# Fitting a minibinder to an exposed beta sheet

An exposed beta sheet poses two chemical problems for a binder. Its edge offers backbone groups that need well-aligned hydrogen-bond partners, while its face presents side chains that must be covered without crowding. Here the sheet belonged to a winged helix-turn-helix domain-containing protein from Enterobacter, and its face mixed aromatic and aliphatic groups with nearby charges.

Target sequence, possibly a single domain of the protein: MNKSIYGYLLNGNILFDIANKKIVYYSFEGADLPISFKVVTLSDTQSRLLFFLLANRKKEVIDKSEILNYVWDSFNLSSSSQRLWQTMNDLKKKLSYVSIPDSFIQNVYGAGYYIDDSVVAPLYVG

Starting minibinder, 77 residues: MKFSLLKRLIKKVFKKAIKKVKNKKLKKRLKKVEKKVLKLFLYNDIKELTITFEPDSIIVNVEFSDGSKETMESSDQ

Here is the predicted structure of the unmutated complex.
Amino acid sequence: MNKSIYGYLLNGNILFDIANKKIVYYSFEGADLPISFKVVTLSDTQSRLLFFLLANRKKEVIDKSEILNYVWDSFNLSSSSQRLWQTMNDLKKKLSYVSIPDSFIQNVYGAGYYIDDSVVAPLYVG
Amino acid sequence: MKFSLLKRLIKKVFKKAIKKVKNKKLKKRLKKVEKKVLKLFLYNDIKELTITFEPDSIIVNVEFSDGSKETMESSDQ
């Protein structure tokens, strides 16, 4: 029986909470230093995009047509390369706010996207 | 799904912080601050929250998603 993924931990201190469509960064650097949390809320399409990329993080290239189908077509929304590009840019701005670099999601020109799997840990409820 | 991953994260951060604090008064206040922070996240849309340690208090600065800001102090009355 497969476990349910409820989130992802990125770089050890950045939580993607799938159900709430939120990304939470925390900082704790030792005694006497401030503890801080930063929170960004994703739109429905941004959350689906990020989830699909993370769920397929092991692939050398996450296929563009599969992304368009999962994020838009399966929800009866119009998809296009322009909408994907715009949604990706907006997502990257939100990821940057929580200290995830643009290099985390890399464009493979003409084919799709690549995710840096080395910093990703899935979180299961159980 | 009764448990929030955010709630678990906040509790984990505070557990780690409480372990590293050596001042008994500060540790006790940090436990009180944890309860307040959990309630803040539960009932509000928070953009940023920062916890600063002062000699006799703990200061919580909150920026909400609408841009409004609040400062709260955990000290004895």

All structures and binding effects described here were predicted by computation, and none was measured in a laboratory.

In the starting model, the binder's first strand paired with the target backbone at I35, F37 and V39. Its first helix lay across target L15, V24, Y26, F28 and F37, and its second helix also reached target F37. Each variant was made from the best design so far, called the parent, and compared with it. Below, residues belong to the binder unless identified as the target's.

## 1. K20N

K20, in the first helix, rested against target F28. Replacing it with asparagine was predicted to leave binding about the same, and the parent was kept. The shorter N20 only grazed target F28 and A31, suggesting that the lysine's contact with the ring had contributed little.

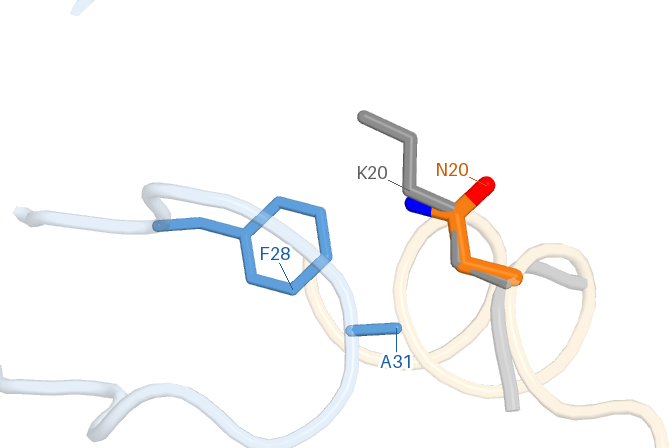
K20N beside target F28 and A31, with the old side chain in gray, the new one in orange and target residues in blue. Throughout, dashed lines are the polar contacts of just the one model drawn; the text goes by what most predictions agree on, which may be fewer bonds.

## 2. S4R, V13F, F41Q and K47L

In the first helix, S4 skimmed target D17 and N20, and V13 sat against target Y26 and F37. F41, in the second helix, also met target F37, while strand residue K47 paired with the backbone of target V39 and leaned on target Y97.

This variant was predicted to bind far worse, and no reliable bound arrangement emerged. Crowding at position 13 or lost aromatic packing at 41 could have been responsible, but this variant could not separate them.

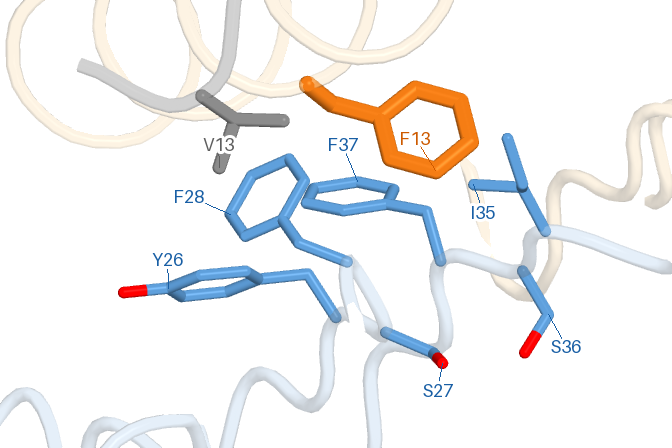
V13F among target Y26, F28, I35 and F37.

## 3. L9F, A17R, I46T and K47Y

Helix residue L9 covered target L15, V24 and Y26, and A17 met target F28. Loop residue I46 lightly touched target V39, next to K47 and its contacts with target V39 and Y97. Together, the substitutions were expected to hurt badly.

F9 now met target Y26 and F37, and R17 only brushed target A31 and D32. T46 reached target V40 and Y97, while Y47 kept the backbone pairing. S4 gained hydrogen bonds to target D17 and N20, but positions 16, 17 and 20 no longer packed against target F28. The larger helix side chains may have shifted the helix out of place.

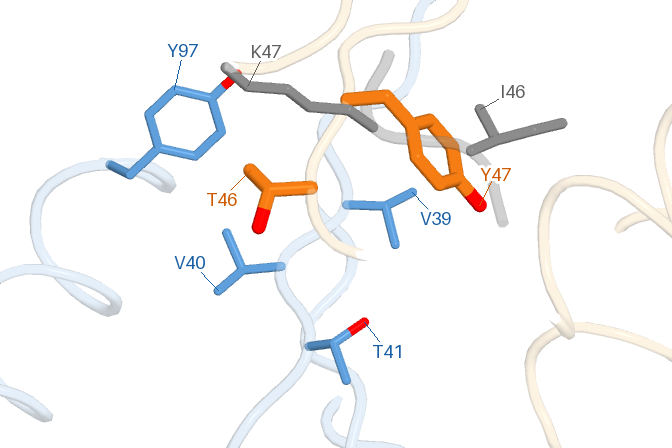
K47Y and I46T near target V39, V40, T41 and Y97.

## 4. I46L, K47V, E48Y and I51Y

These substitutions ran from the loop into the first strand. I46 had grazed target V39, E48 lay against target K38, and K47 and I51 made backbone hydrogen bonds to target V39 and I35, respectively.

The set was predicted to destabilize the complex severely, leaving the binder's placement uncertain. Backbone pairing depends on the side chains fitting too, so the bulky tyrosines may have interfered, although no single cause was isolated.

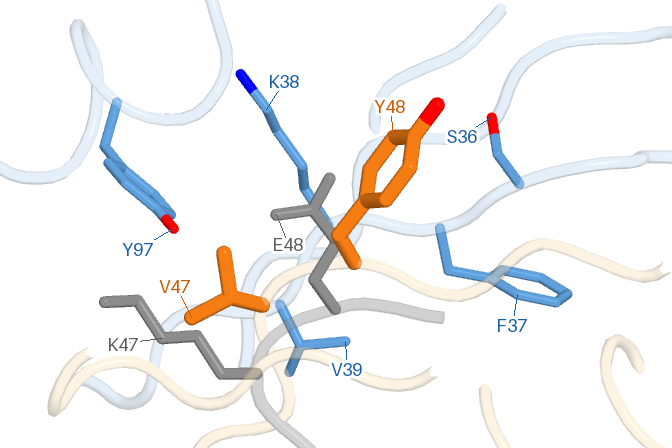
K47V and E48Y alongside target S36, F37, K38, V39 and Y97.

## 5. F41Q

This substitution from variant 2 now appeared alone, at the second-helix position that touched target F37. Predicted binding was far worse, with no dependable model of the complex. Glutamine is polar and lacks phenylalanine's broad hydrophobic face, so it probably covered target F37 poorly and may also have weakened the binder's own core.

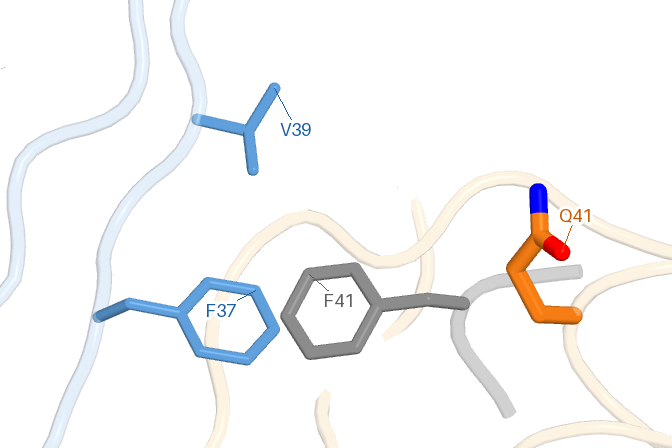
F41Q next to target F37 and V39.

## 6. V13W

The compact V13 nestled against target Y26 and F37. Tryptophan in its place was expected to hurt greatly. W13 contacted target F28 and I35 instead, while L9 lost target V24 and both K16 and A17 lost target F28. The indole seemed too large for the valine's space, disturbing contacts on either side of it along the helix.

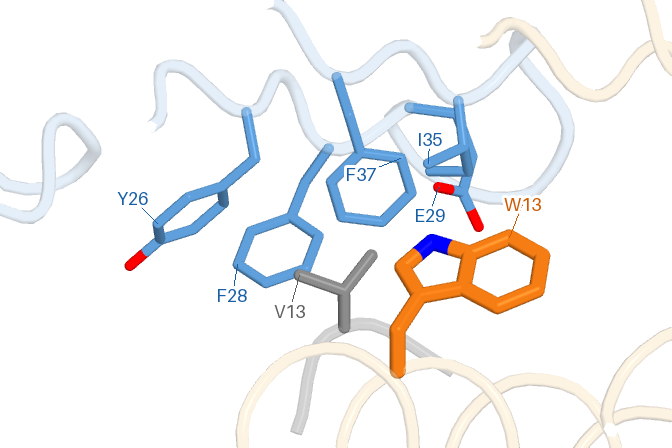
V13W with target Y26, F28, E29, I35 and F37.

## 7. K20L, L49I, T50N and V60I

K20 touched target F28. In the first strand, L49 met target F37 through both backbone and side chain, and T50 lay against target S36. V60, in the second strand, had no lasting target contact.

The combination made little predicted difference and was not carried forward. L20 and I49 preserved the old contacts, I60 stayed off the interface, N50 hydrogen-bonded to target S36, and F14 gained contact with target F37. The new hydrogen bond may merely have replaced one with water.

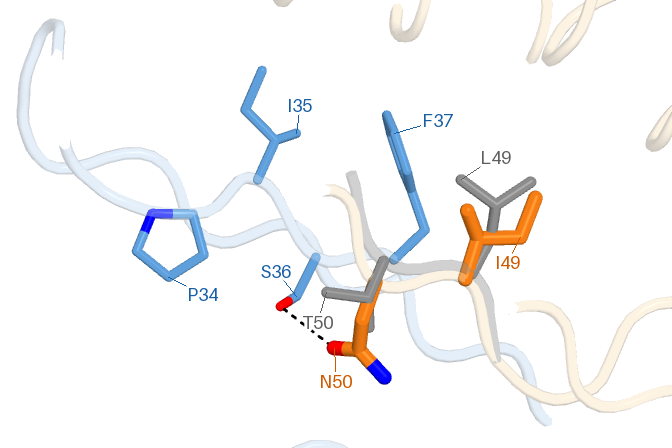
L49I and T50N beside target P34, I35, S36 and F37.

## 8. F53Y

F53, late in the first strand, lay against target D32 and I35. Adding a hydroxyl was expected neither to help nor to hurt. Y53 met target L33 instead, and V13 picked up target I35, apparently an even exchange.

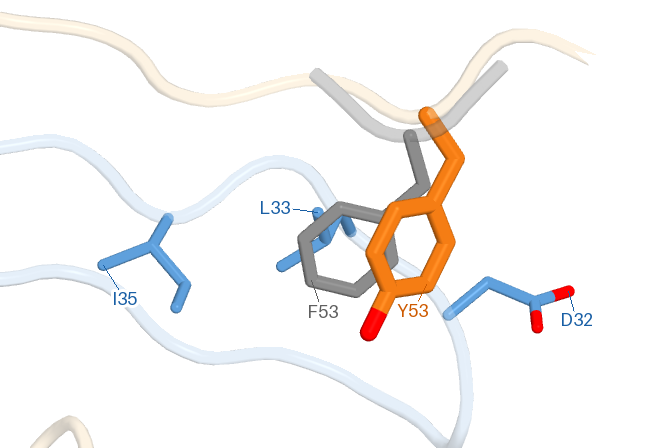
F53Y near target D32, L33 and I35.

## 9. K16Q, K20L, L49I and T50L

Helix lysines K16 and K20 both leaned on target F28, while strand residues L49 and T50 met target F37 and S36, respectively. This variant was predicted to bind better and became the parent, carrying all four substitutions forward.

Q16 stayed on target F28, and L20 spread across target F28, G30 and A31. I49 retained its pairing and packing, whereas L50 only skimmed the target. F14 gained target F37 and T52 gained target P34, though L9 lost target V24.

Uncharged side chains may have suited the nonpolar loop around target F28. However, K20L and L49I had also appeared in the neutral variant 7, so the gain could be assigned only to the combination.

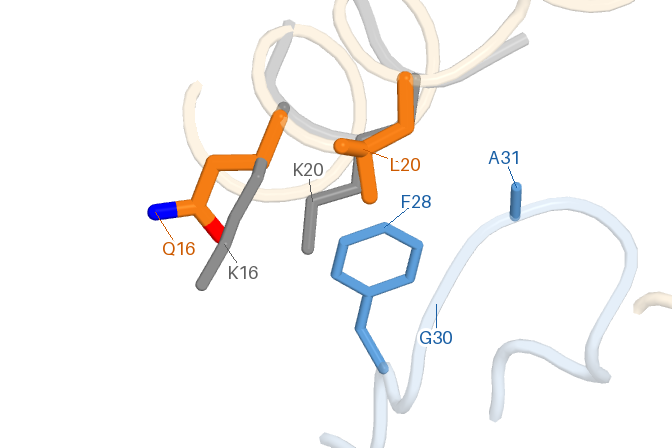
K20L and K16Q around target F28, G30 and A31.

## 10. K2R

K2, in the N-terminal loop, formed a backbone hydrogen bond with target N20. With arginine there, predicted binding was essentially unchanged, and the parent stood. R2 made the same bond, as might be expected when the charge is conserved and the contact involves backbone.

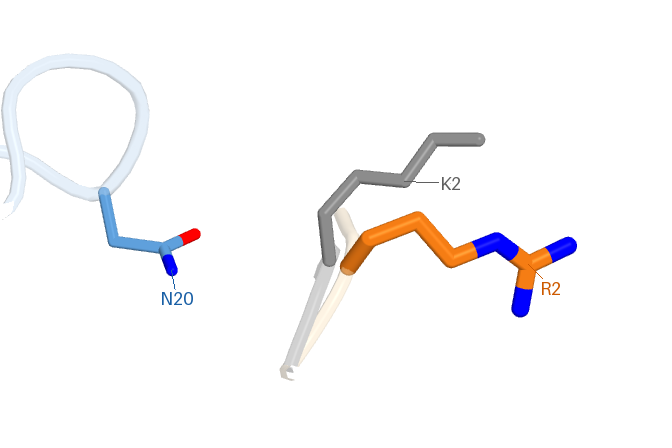
K2R beside target N20.

## 11. L42R

L42 sat in the second helix without any persistent target contact. Introducing a charge was predicted neither to stabilize nor to destabilize the complex. R42 also stayed clear of the target, which probably explained why this position was more tolerant than its neighbor F41.

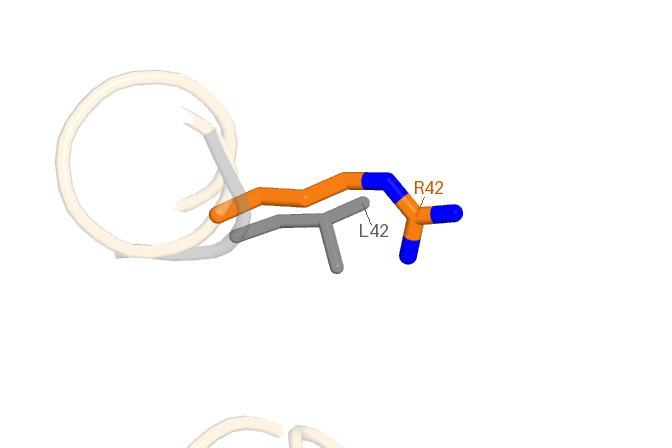
L42R, with no target residue near enough to be drawn.

## 12. L9A, V13I, I51V and S75T

L9 contacted target L15 and Y26, V13 contacted target Y26 and F37, and I51 paired with target I35. S75 lay in a loop with no regular target partner. These changes were predicted to destabilize the complex.

A9 retained only target Y26. I13 added target S27, F28 and I35, V51 kept its pairing, and T75 remained uninvolved. Meanwhile, L20 lost target G30 and A31, and T52 lost target P34. Extra contacts in the middle of the helix apparently did not offset the losses elsewhere.

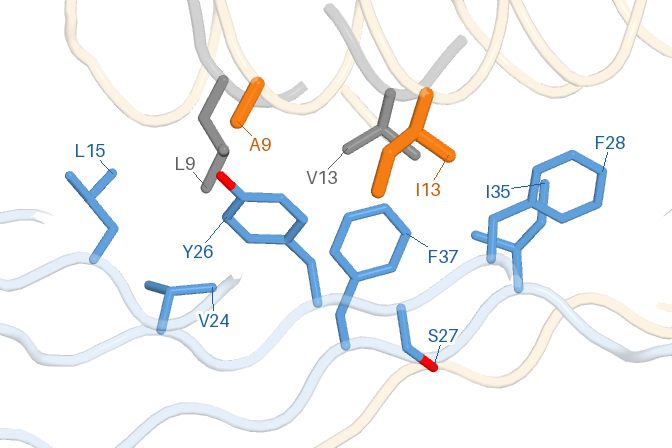
V13I and L9A facing target L15, V24, Y26, F28, I35 and F37.

## 13. L9N, F41L, I49Y and L50Y

L9 lay on target L15 and Y26, and F41 on target F37 and V39. I49 paired with target F37, while L50 brushed target P34, I35 and S36. The variant was predicted to bind far worse and could not be placed with confidence. A polar group at position 9 and reshaped packing around target F37 were both plausible causes.

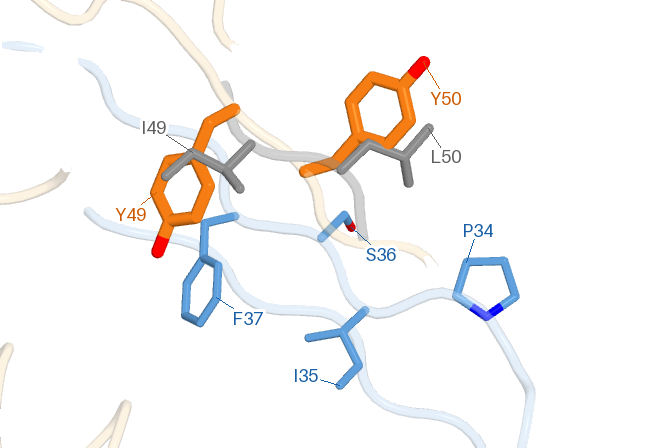
I49Y and L50Y, overlaid on the parent's pose, with target P34, I35, S36 and F37.

## 14. M1E, L9I, V13A and F41Y

The terminal M1 touched target N20. L9, V13 and F41 between them covered target L15, Y26, F37 and V39. Changing all four was expected to hurt severely, and no trustworthy bound structure resulted. Although the last three substitutions looked mild, altered branching, a smaller side chain and an added hydroxyl may together have spoiled a close hydrophobic fit.

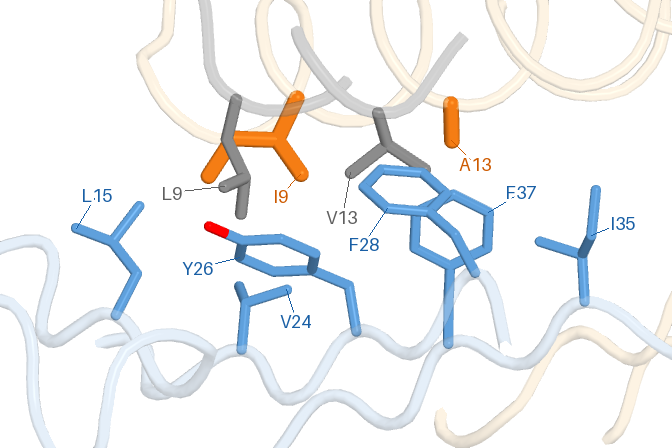
L9I and V13A opposite target L15, V24, Y26, F28, I35 and F37.

## 15. L9A

L9, which bridged target L15 and Y26, was now shortened without the other changes of variant 12. The result was predicted to bind worse. A9 still touched target Y26 but no longer reached target L15, and V13 gained target I35 without making up the loss. Leucine's length seemed important for covering this part of the sheet.

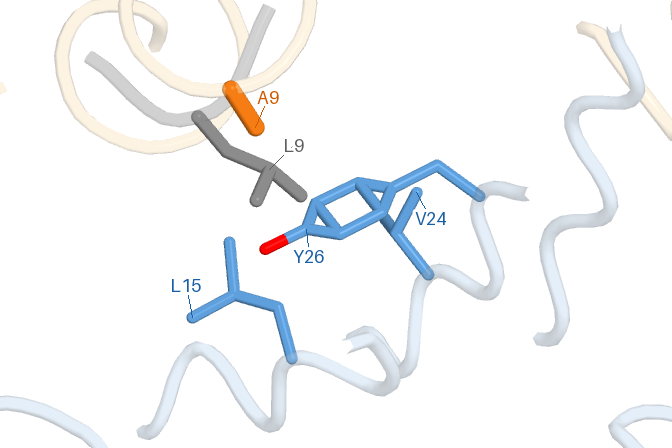
L9A over target L15, V24 and Y26.

## 16. L5F, L20S, L26T and F53Y

Near opposite ends of the first helix, L5 touched target Y6, L15 and D17, and L20 touched target F28, G30 and A31. L26, in the second helix, grazed target D32, while F53 met target D32 and L33.

Predicted binding stayed about level, so the parent remained. F5 kept only target Y6, S20 kept only target A31, T26 made no stable contact, and Y53 preserved the old partners. These peripheral positions appeared forgiving, although opposing effects could have canceled.

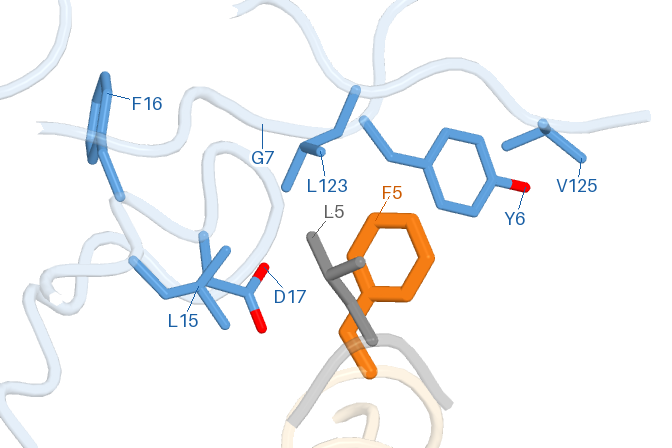
L5F near target Y6, G7, L15, D17 and V125.

## 17. L6I

L6, early in the first helix, rested on target V24. Exchanging it for its isomer was predicted to stabilize the complex, and this variant became the parent.

I6 held target V24 and also reached target D17. Elsewhere, L9 regained target V24, I46 settled against target V39, and K47 gained a backbone hydrogen bond to target Y97. Because leucine and isoleucine share size and similar hydrophobicity, shape was the likely reason: branching closer to the backbone may have seated the binder more snugly.

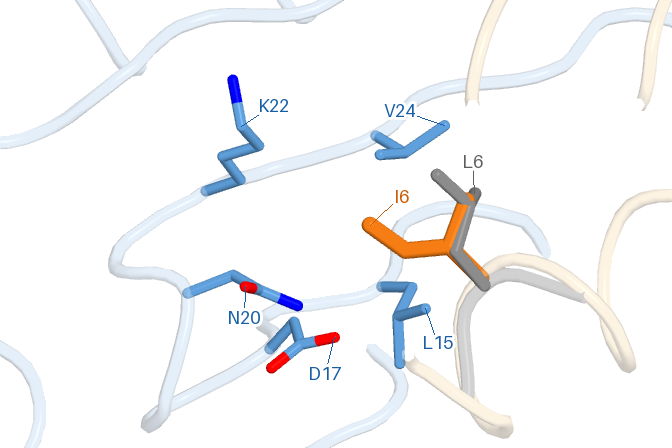
L6I among target L15, D17, N20, K22 and V24.

## 18. I51V

I51 both hydrogen-bonded to the backbone of target I35 and packed against that residue. Trimming it by one carbon had no appreciable predicted effect, and isoleucine was retained. V51 preserved both interactions, while I6 gained target K22 and L50 gained target S36. Valine is also beta-branched and favors strands, which probably let it do the same job.

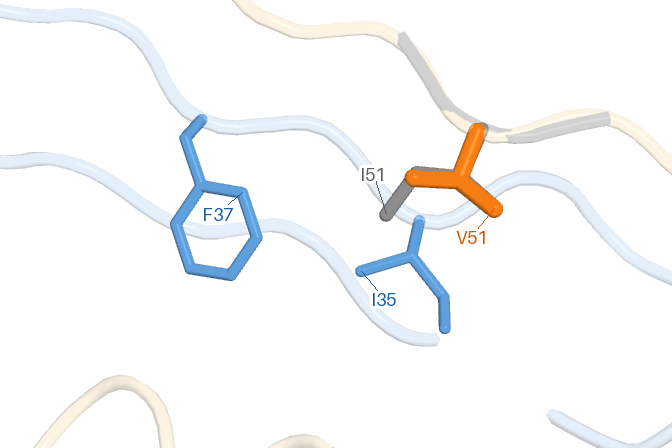
I51V beside target I35 and F37.

## 19. L5Y, F14Y, L20A and E48Y

Along the first helix, L5 met target Y6 and D17, F14 met target F37, and L20 covered target F28, G30 and A31. Strand residue E48 lay against target K38. The set was predicted to destabilize the complex greatly.

Y5 kept only target Y6 and A20 only target A31. Y14 stayed on target F37, and Y48 touched target S36 and K38. Similar losses at positions 5 and 20 had been tolerated in variant 16, so the contacts did not explain the drop well. Burying a hydroxyl at 14 or removing the negative charge beside target K38 might have contributed.

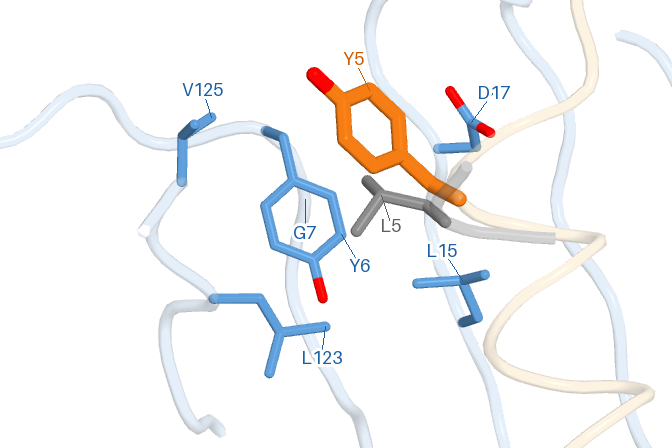
L5Y near target Y6, G7, L15, D17 and V125.

## The resulting design and what the target favored

The best design overall was variant 17, which carried L6I, K16Q, K20L, L49I and T50L. It was predicted to bind better than the starting design, and its interface was modelled with confidence.

Final sequence: MKFSLIKRLIKKVFKQAIKLVKNKKLKKRLKKVEKKVLKLFLYNDIKEILITFEPDSIIVNVEFSDGSKETMESSDQ

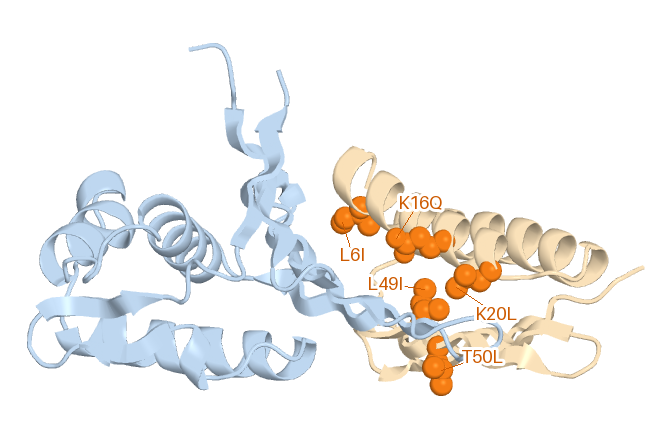
The whole final complex, with the target in pale blue, the binder in pale orange and side chains that differ from the start as orange spheres.

The predictions favored a binder that paired with the sheet's edge and covered its face with closely fitted hydrophobic groups. Positions 47, 49 and 51 supplied backbone bonds to target V39, F37 and I35, with leucine or isoleucine suiting 49 and isoleucine or valine suiting 51. D45 formed a salt bridge with target K22, though its contribution was never tested.

On the face, the preferred side chains were isoleucine at 6, leucine at 9, a compact valine at 13 and phenylalanine at 41, with I10 and F14 completing the cluster around target F37. Q16, A17 and L20 covered target F28, although position 20 also tolerated polar residues. Positions 2, 42 and 53 accepted the changes tried.

The clearest things to avoid were shrinking position 9 to alanine, forcing tryptophan into 13 and replacing the ring at 41 with a polar amide. Combinations that put tyrosines into positions 47 to 51 were also predicted to bind far worse, though never with a single substitution isolated. Overall, the predictions favored well-matched shape over added bulk.